Side-chain replacements in a nanobody against a bacterial transcriptional regulator

The site on this bacterial DNA-binding transcriptional regulator poses a problem of mixed chemistry. Its helices display leucine, valine and alanine beside glutamate, arginine and lysine, so a binder has to cover nonpolar surface while accommodating charges of both signs. All structures and outcomes here are computed predictions, and none has been tested experimentally.

Target sequence: MNNYRTKKLKRLATALLIAKDETQMLNFLRDLCTLEELEELGSRFQVVELLAAGKSYREIAKLAKVSTTTITRISHWLVHGEGGYRAVLSKLKKSKKSAK

Starting nanobody (VHH) sequence: EVQLVESGGGVVQPGRSLRLSCAASGFSIVISPMHWVRQAPGKGLEWIGNIDLDGEIEYNPSLKSLVTISRDDSTNTLYLQMNSLRAEDTAIYYCARELFTFDDNGYVYWIIVYWGKGTLVTVSS

Modelled complex:
């Protein structure tokens, strides 16, 4: 059983849920993370989106500037992980229908 | 190479049940919303329902009581269970894959891009 859900991580998760808009979230992420950490997190999610768009690993490696090994690891979590990526992608789909 | 292959169609008597399969290859079925759509002879496409990435299922309200959508992640297969079949259910049944995309304004949308060849269901009275 993976025990990564520590008390300190749960408190961080609660704090992340407080941000009400993109600006507030970007401010918190910038305070919390180094620029290198932000770049890595952004690239990880970009890979998730490109996988969901049906792009090849070669295309993704070029666009996101990551190795195919990295893409394989992210793809594993998209398919077999906790379902977090899939839940976010599903909600992004639903939000487009209410853009007007 | 993305492929969607429907199977399980055939001739059935009214009132019977039938389960259709859609075998997917070239991608994992859990990363895309997957749809069932049918086309009766001489008619337009009729959406039956979908299963989203998070496993939520949505049905055409007019068909909801007659159909059940499911998927099996281990076999990468989408299913459509149809019950109490009627002559008007005679159609070619397609499975379809929806893909994620962005527009230039940052709005996220999904569009159906890949379709199977279909499987024919004939309900003979």
């Amino acid at each position: 059983m993976n025990n990564y859900r520590t008390k300190k991580l749960k408190r961080l998760a609660t704090a992340l849920l407080i941000a009400k808009d993109e600006t507030q979230m970007l401010n918190f992420l910038r305070d919390l993370c180094t620029l290198e950490e932000l770049e890595e997190l952004g690239s990880r999610f970009q890979v998730v989106e490109l996988l969901a768009a049906g792009k090849s690993y070669r295309e993704i490696a070029k666009l996101a500037k990551v190795s195919t090994t990295t893409i394989t690891r992210i793809s594993h979590w998209l398919v077999h992980g906790e379902g977090g990526y899939r839940a976010v992608l599903s909600k992004l789909k639903k939000s487009k229908k209410s853009a007007k | 190479e993305v492929q969607l292959v429907e199977s399980g169609g055939g001739v059935v008597q009214p009132g019977r049940s039938l389960r259709l399969s859609c075998a997917a290859s070239g991608f994992s079925i859990v990363i895309s919303p997957m749809h069932w759509v049918r086309q009766a002879p001489g008619k337009g496409l009729e959406w039956i329902g979908n299963i989203d990435l998070d496993g939520e299922i949505e049905y055409n309200p007019s068909l909801k009581s007659l159909v059940t959508i499911s998927r099996d992640d281990s076999t990468n297969t989408l299913y459509l269970q149809m019950n109490s079949l009627r002559a008007e259910d005679t159609a070619i049944y397609y499975c379809a894959r929806e893909l994620f995309t962005f527009d230039d304004n940052g709005y996220v949308y999904w569009i159906i891009v890949y379709w199977g060849k279909g499987t024919l269901v004939t309900v003979s009275s």

Residues are numbered sequentially along each chain, without an antibody numbering scheme. Each step is compared with the parent sequence, meaning the best design up to that point.

F100W, in CDR3, makes no appreciable difference to predicted binding. Like phenylalanine, tryptophan lies against target Glu49, Ala52, Leu89 and Leu92 and keeps a main-chain hydrogen bond with Ala52. The larger ring also reaches target Ala53, to no evident benefit, and Phe100 stays.

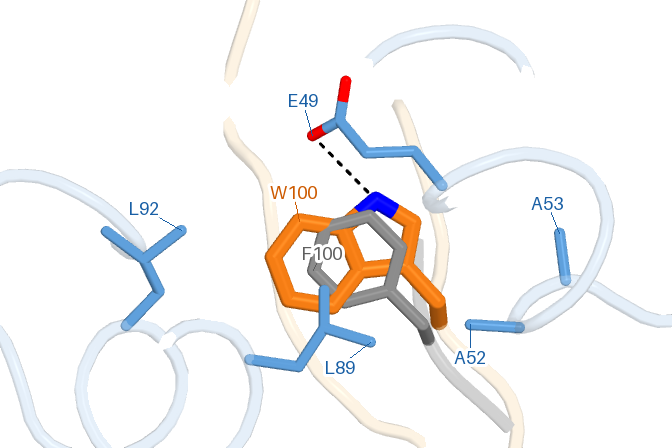
F100W near target Glu49, Ala52, Ala53, Leu89 and Leu92, with the old side chain gray, the new one orange and target residues blue. In every panel, a dashed line is a polar contact in that particular model; the text counts only contacts that most of the models share.

With D52T, in CDR2, the predicted effect is neutral. Binder Asp52 hydrogen-bonds to target Ser90, whereas threonine finds no lasting partner. The nanobody shifts, bringing its Tyr107 against target Lys94 and letting its Trp110 bond to the backbone of target Leu89. These gains may offset the loss, and the parent sequence is kept.

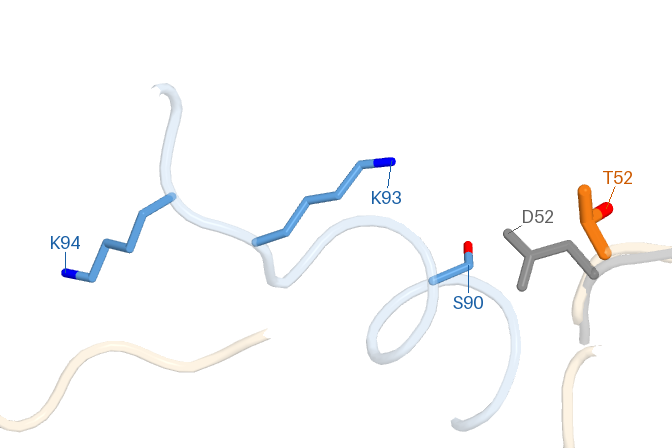
D52T beside target Ser90, Lys93 and Lys94.

The P33E/F100K variant is predicted to bind more weakly and is dropped. In the parent sequence, Pro33 of CDR1 rests on target Lys93 and Phe100 covers a largely nonpolar patch. The variant cannot be placed reliably on the target. Putting a charge on that patch is a plausible cost, but either replacement could be responsible.

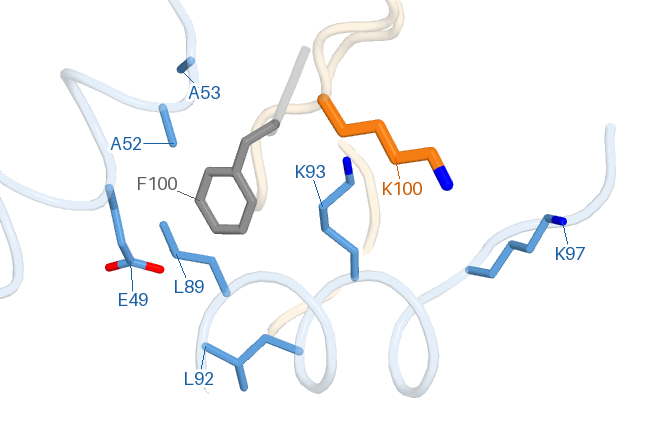
F100K with target residues including Glu49, Ala52, Leu89 and Leu92.

D52Q leaves predicted binding about where it was and is not adopted. The hydrogen bond to target Ser90 gives way to a glancing contact with Lys93 as the nanobody moves. Together with the threonine result, this suggests that the bond is dispensable in this parent sequence.

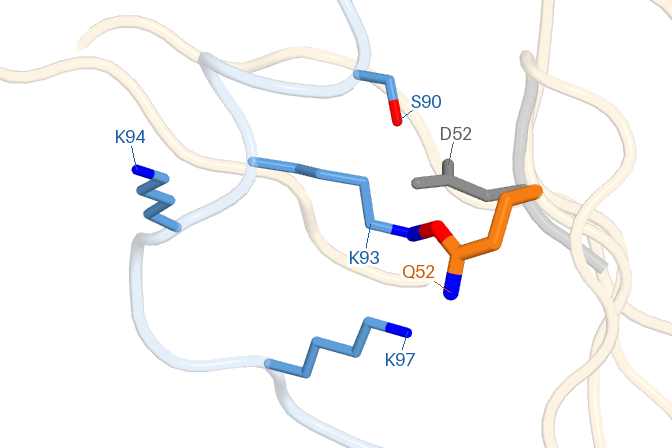
D52Q near target Ser90, Lys93, Lys94 and Lys97.

The CDR3 pair F102Y/Y109F has a neutral predicted effect. Binder Phe102 leans on target Glu49 and binder Tyr109 on target Lys96, while neither new ring holds a steady contact. Both original contacts therefore seem to contribute little, and the parent sequence stands.

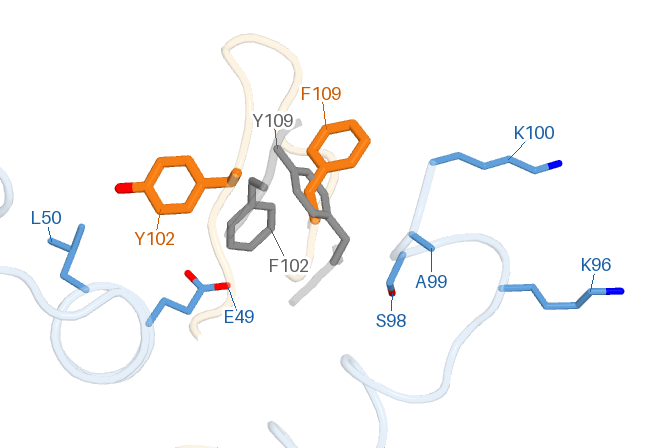
F102Y/Y109F with target residues including Glu49, Leu50 and Lys96.

Y109V is predicted to bind about as well as the parent sequence. The short valine does not engage target Lys96, and binder Phe102 also comes away from target Glu49. The same two contacts again disappear at no clear cost, but there is no gain to carry forward.

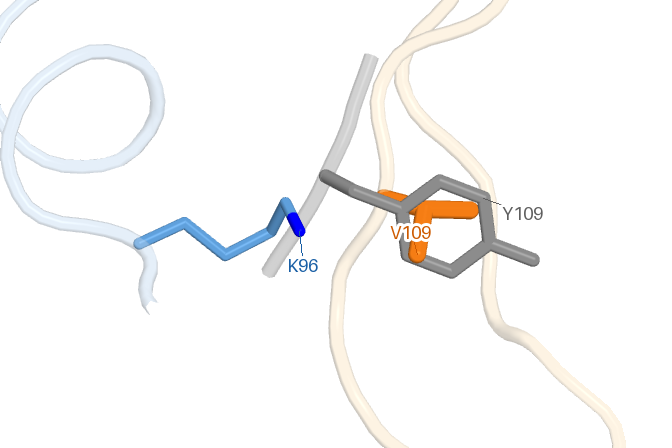
Y109V beside target Lys96.

For D54A/F100Y, the predicted effect is positive. Binder Tyr100 keeps the contacts of phenylalanine and adds a hydrogen bond to target Glu49, while Ala54 in CDR2 only grazes target Ser90, against which the aspartate had rested. Binder Trp110 gains a bond to the backbone of target Leu89, and binder Pro33 leaves target Lys93. The benefit could come from the new bonds or from removing a partly buried carboxylate, and this step cannot separate them. Both replacements enter the parent sequence.

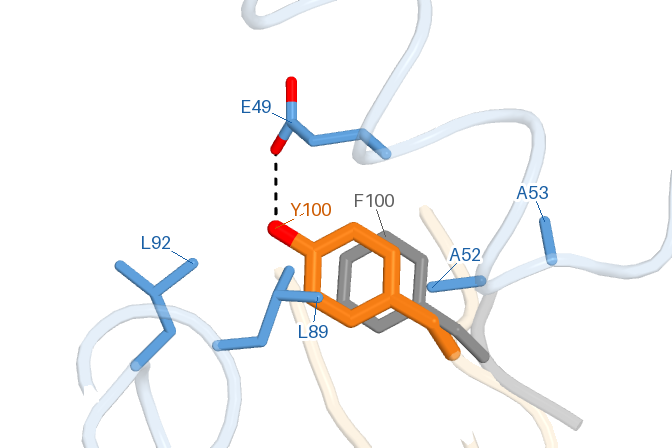
F100Y among target Glu49, Ala52, Ala53, Leu89 and Leu92.

I111Q changes little in the prediction and is set aside. Neither isoleucine nor glutamine at this CDR3 position holds a contact with the target, which fits its indifference to the change in polarity.

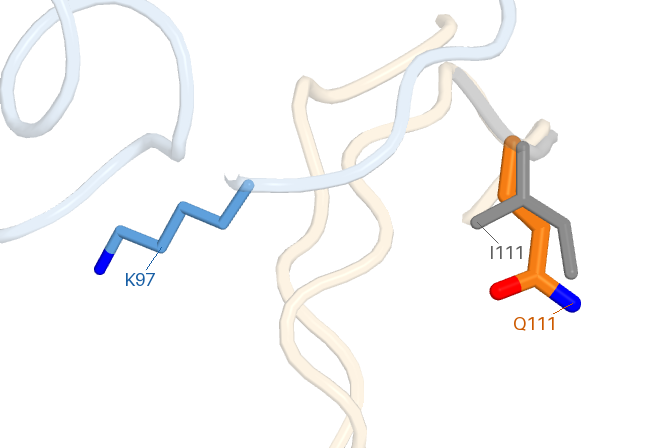
I111Q shown with target Lys97.

The predicted effect of E98Y is negative, so the binder keeps Glu98. Neither side chain steadily touches the target, yet the nanobody shifts and its Trp110 loses the bond to target Leu89. Direct contacts at the replaced position do not explain this, though the bulky ring may alter how CDR3 sits.

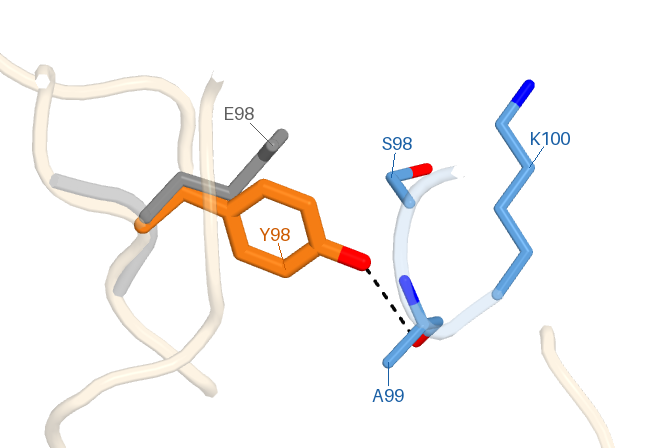
E98Y with target Ser98, Ala99 and Lys100.

With W110N, the nanobody is predicted to bind more weakly. Tryptophan both covers target Leu89 and bonds to its backbone, whereas asparagine merely brushes Lys93. The binder also moves, separating its Tyr100 from target Glu49. The cost may lie in this wider rearrangement, in which little makes up for the lost contacts. The replacement is discarded.

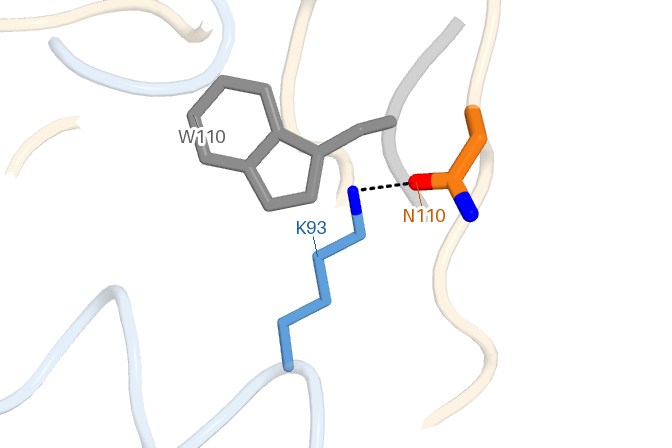
W110N near target Lys93, with the old binder laid onto the new pose.

D52L/L99I has a negative predicted effect and is not kept. Binder position 52 only skims target Ser90 before and after. In CDR3, Leu99 sits against target Ala53, while isoleucine makes just marginal contact with target Ala52 and Ala53. A poorer fit of the β-branched side chain is plausible, although a cost from the new leucine in CDR2 cannot be excluded.

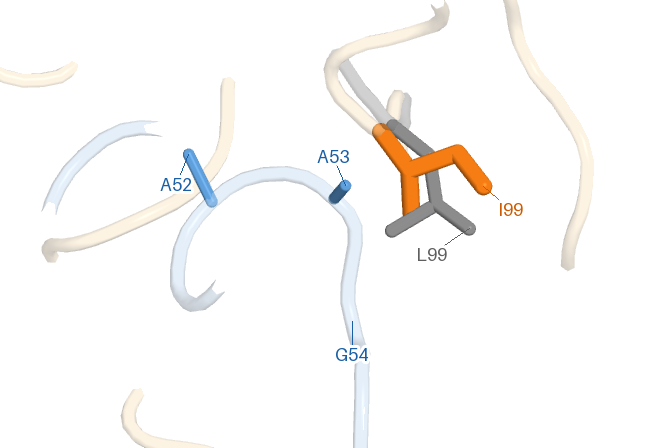
L99I beside target Ala52, Ala53 and Gly54.

Y100E is predicted to bind more weakly than the parent sequence, which is retained. Glutamate preserves the main-chain bond to target Ala52 but gives up Leu89 and Leu92 and brings a negative charge close to Glu49. Binder Trp110 also loses its hold on target Leu89. Repulsion and lost nonpolar contact probably outweigh the gains, which include a salt bridge from binder Asp52 to target Lys94.

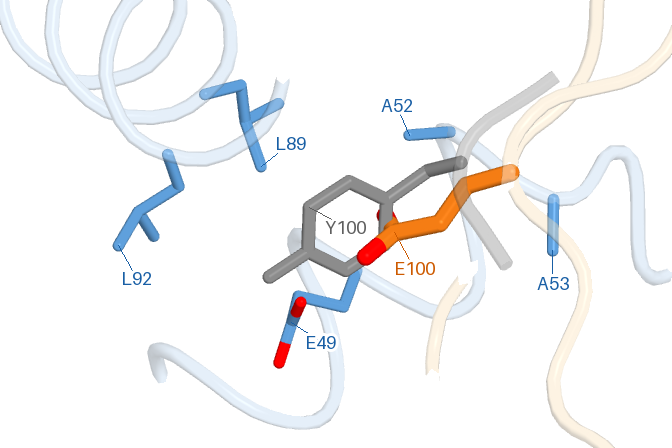
Y100E among target Glu49, Ala52, Ala53, Leu89 and Leu92.

For L53I/L99H, the predicted effect is strongly negative, and both leucines stay. Binder Leu53 normally lies against target Arg86 and Leu89, and binder Leu99 against target Ala53. The variant has no dependable binding arrangement to inspect. Disturbing nonpolar contacts in two loops at once may be too much, but the share of each replacement is unknown.

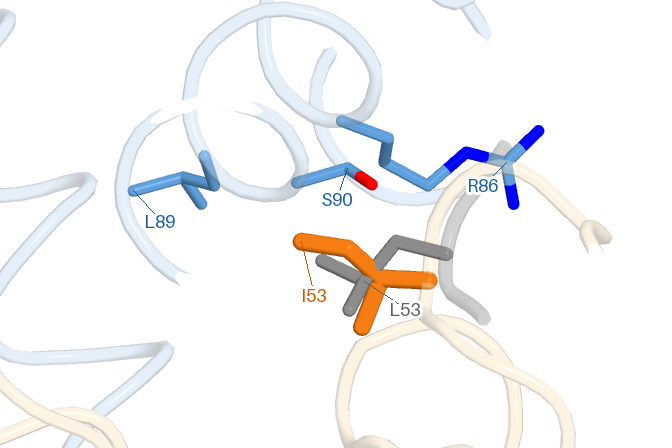
L53I near target Arg86, Leu89 and Ser90.

Y100M is level with the parent sequence in predicted binding and does not displace it. Methionine keeps contact with target Glu49, Ala52 and Leu89, along with the main-chain bond, but lacks the hydrogen bond to Glu49. Neither a ring nor a hydroxyl appears essential at this position.

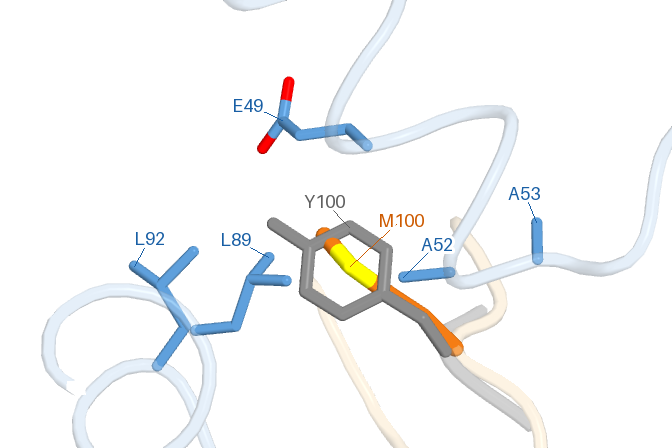
Y100M with target Glu49, Ala52, Ala53, Leu89 and Leu92.

A54M/F102R brings no clear predicted change. Binder Met54 reaches target Arg86 and Ala87, and binder Arg102 trades the ring's contacts with target Glu49 and Leu50 for a salt bridge to Glu49. The cost of desolvating and ordering these flexible side chains may cancel what they add. Neither replacement is carried forward.

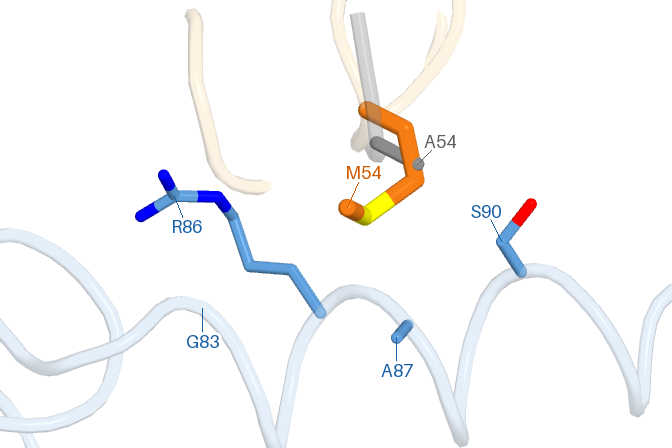
A54M beside target Gly83, Arg86, Ala87 and Ser90.

The V30Y/L53Q variant is predicted to bind more weakly and is rejected. In CDR1, Val30 touches target Val79 and Arg86, but tyrosine keeps only Arg86. Binder Gln53 retains the leucine's partners and gains a backbone hydrogen bond to target Arg86, while binder Trp110 loses its bond to target Leu89. Either the lost Val79 contact or a polar amide beside Leu89 could account for the decline.

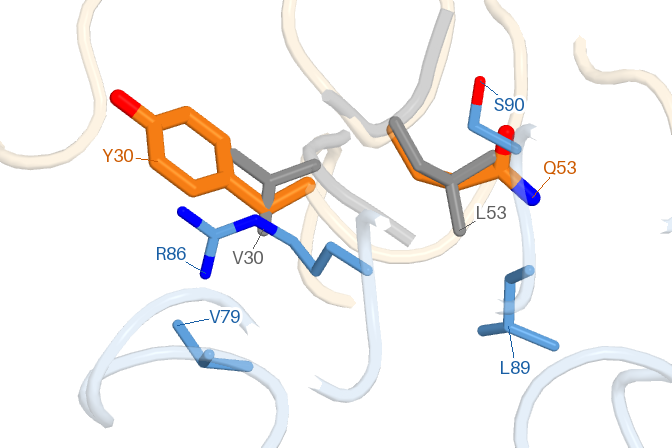
V30Y/L53Q with target Val79, Arg86, Leu89 and Ser90.

Y100R has a large negative predicted effect and is abandoned. Arginine might seem a natural partner for target Glu49, yet no reliable complex emerges. As the tyrosine also covers target Ala52, Leu89 and Leu92, the likely reading, consistent with the glutamate and lysine variants, is that this patch tolerates neither charge.

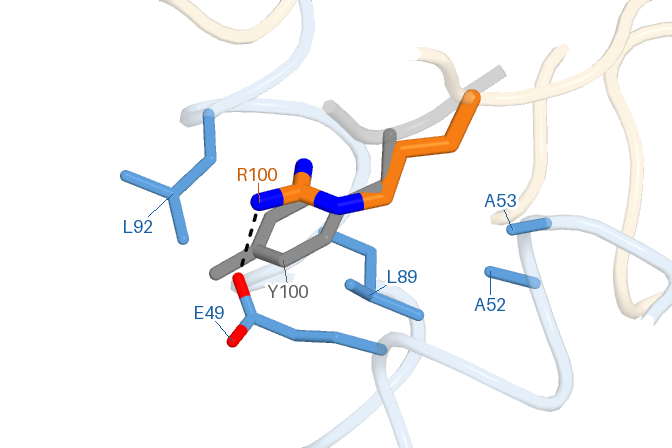
Y100R near target Glu49, Ala52, Ala53, Leu89 and Leu92.

With Y100L, the nanobody is predicted to bind more tightly. Leucine fits against target Glu49, Ala52, Ala53 and Leu92 and keeps the main-chain bond, while giving up Leu89 and the hydrogen bond to Glu49. Binder Trp110 now also reaches target Ala52. A compact nonpolar side chain may let the loop settle more closely on the alanines. Leu100 joins the parent sequence.

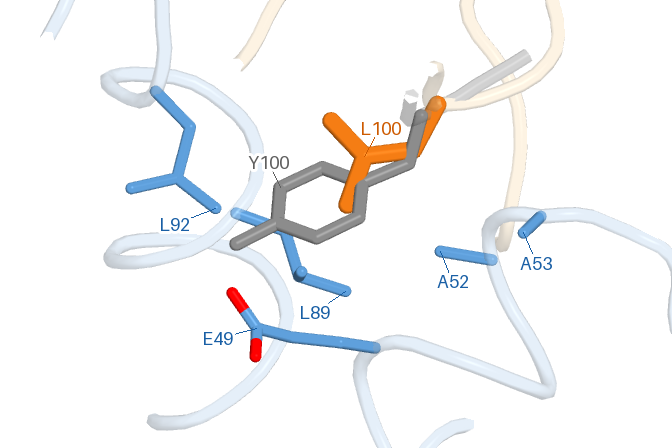
Y100L among target Glu49, Ala52, Ala53, Leu89 and Leu92.

The predicted effect of Y109G/W110G is positive, and both replacements are kept. Binder Tyr109 has only faint contacts to lose, but removing Trp110 sacrifices its contacts with target Ala52 and Leu89, including the hydrogen bond. The glycines scarcely meet target Lys93. The nanobody repositions, drawing its Leu100 off target Glu49 and Leu92, while its Asp52 bonds to target Ser90 and its Glu56 and Glu98 form salt bridges with target Lys94 and Lys93, respectively. Given the negative W110N result, removing the tryptophan alone seems an insufficient explanation. A smaller, more flexible loop may be what allows these charges to pair.

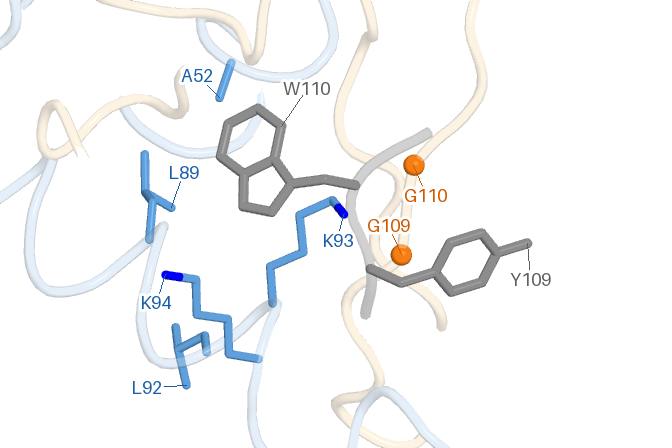
Y109G/W110G with target Ala52, Leu89, Leu92, Lys93 and Lys94.

The best design of the series carries D54A/F100L/Y109G/W110G and is predicted to bind much more tightly than the starting nanobody, with a confidently modelled interface.

Final sequence: EVQLVESGGGVVQPGRSLRLSCAASGFSIVISPMHWVRQAPGKGLEWIGNIDLAGEIEYNPSLKSLVTISRDDSTNTLYLQMNSLRAEDTAIYYCARELLTFDDNGYVGGIIVYWGKGTLVTVSS

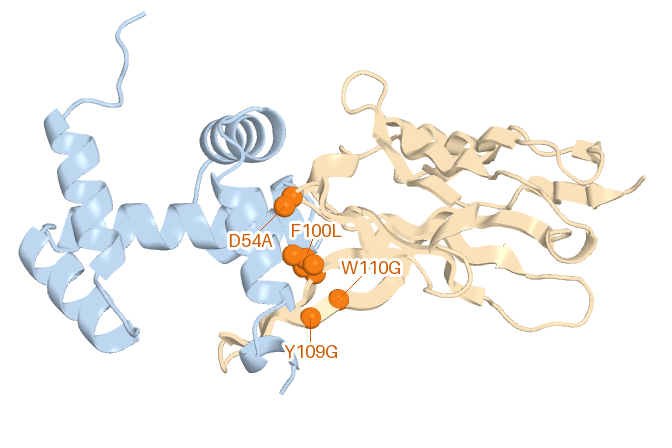
The whole final complex, with the target pale blue, the binder pale orange and side chains that differ from the start as orange spheres.

The predictions favor a binder with nonpolar contacts across all three loops. In CDR3, Leu99 covers target Ala53 and Gly54, while Leu100 meets target Ala52, Leu89 and Lys93 and bonds to the Ala52 backbone. Binder position 100 accepts several uncharged, largely hydrophobic side chains, with leucine the best of those tried, and binder Phe102 and Val108 extend the covered surface. In CDR1, Ser28, Val30 and Ile31 cover target Leu78 and Val79, and Leu53 of CDR2 lies on target Arg86 and Leu89.

Beside these contacts, the favored design presents acidic residues at binder positions 52, 56 and 98 to target Lys93 and Lys94, although Asp52 is replaceable in the starting design. It has alanine at 54 and glycines at 109 and 110, each supported only as part of a pair. The predictions argue against a charge of either sign at binder position 100, tyrosine at 98 and asparagine at 110. They also advise caution in replacing binder Val30, Leu53 or Leu99, though that evidence comes entirely from double replacements.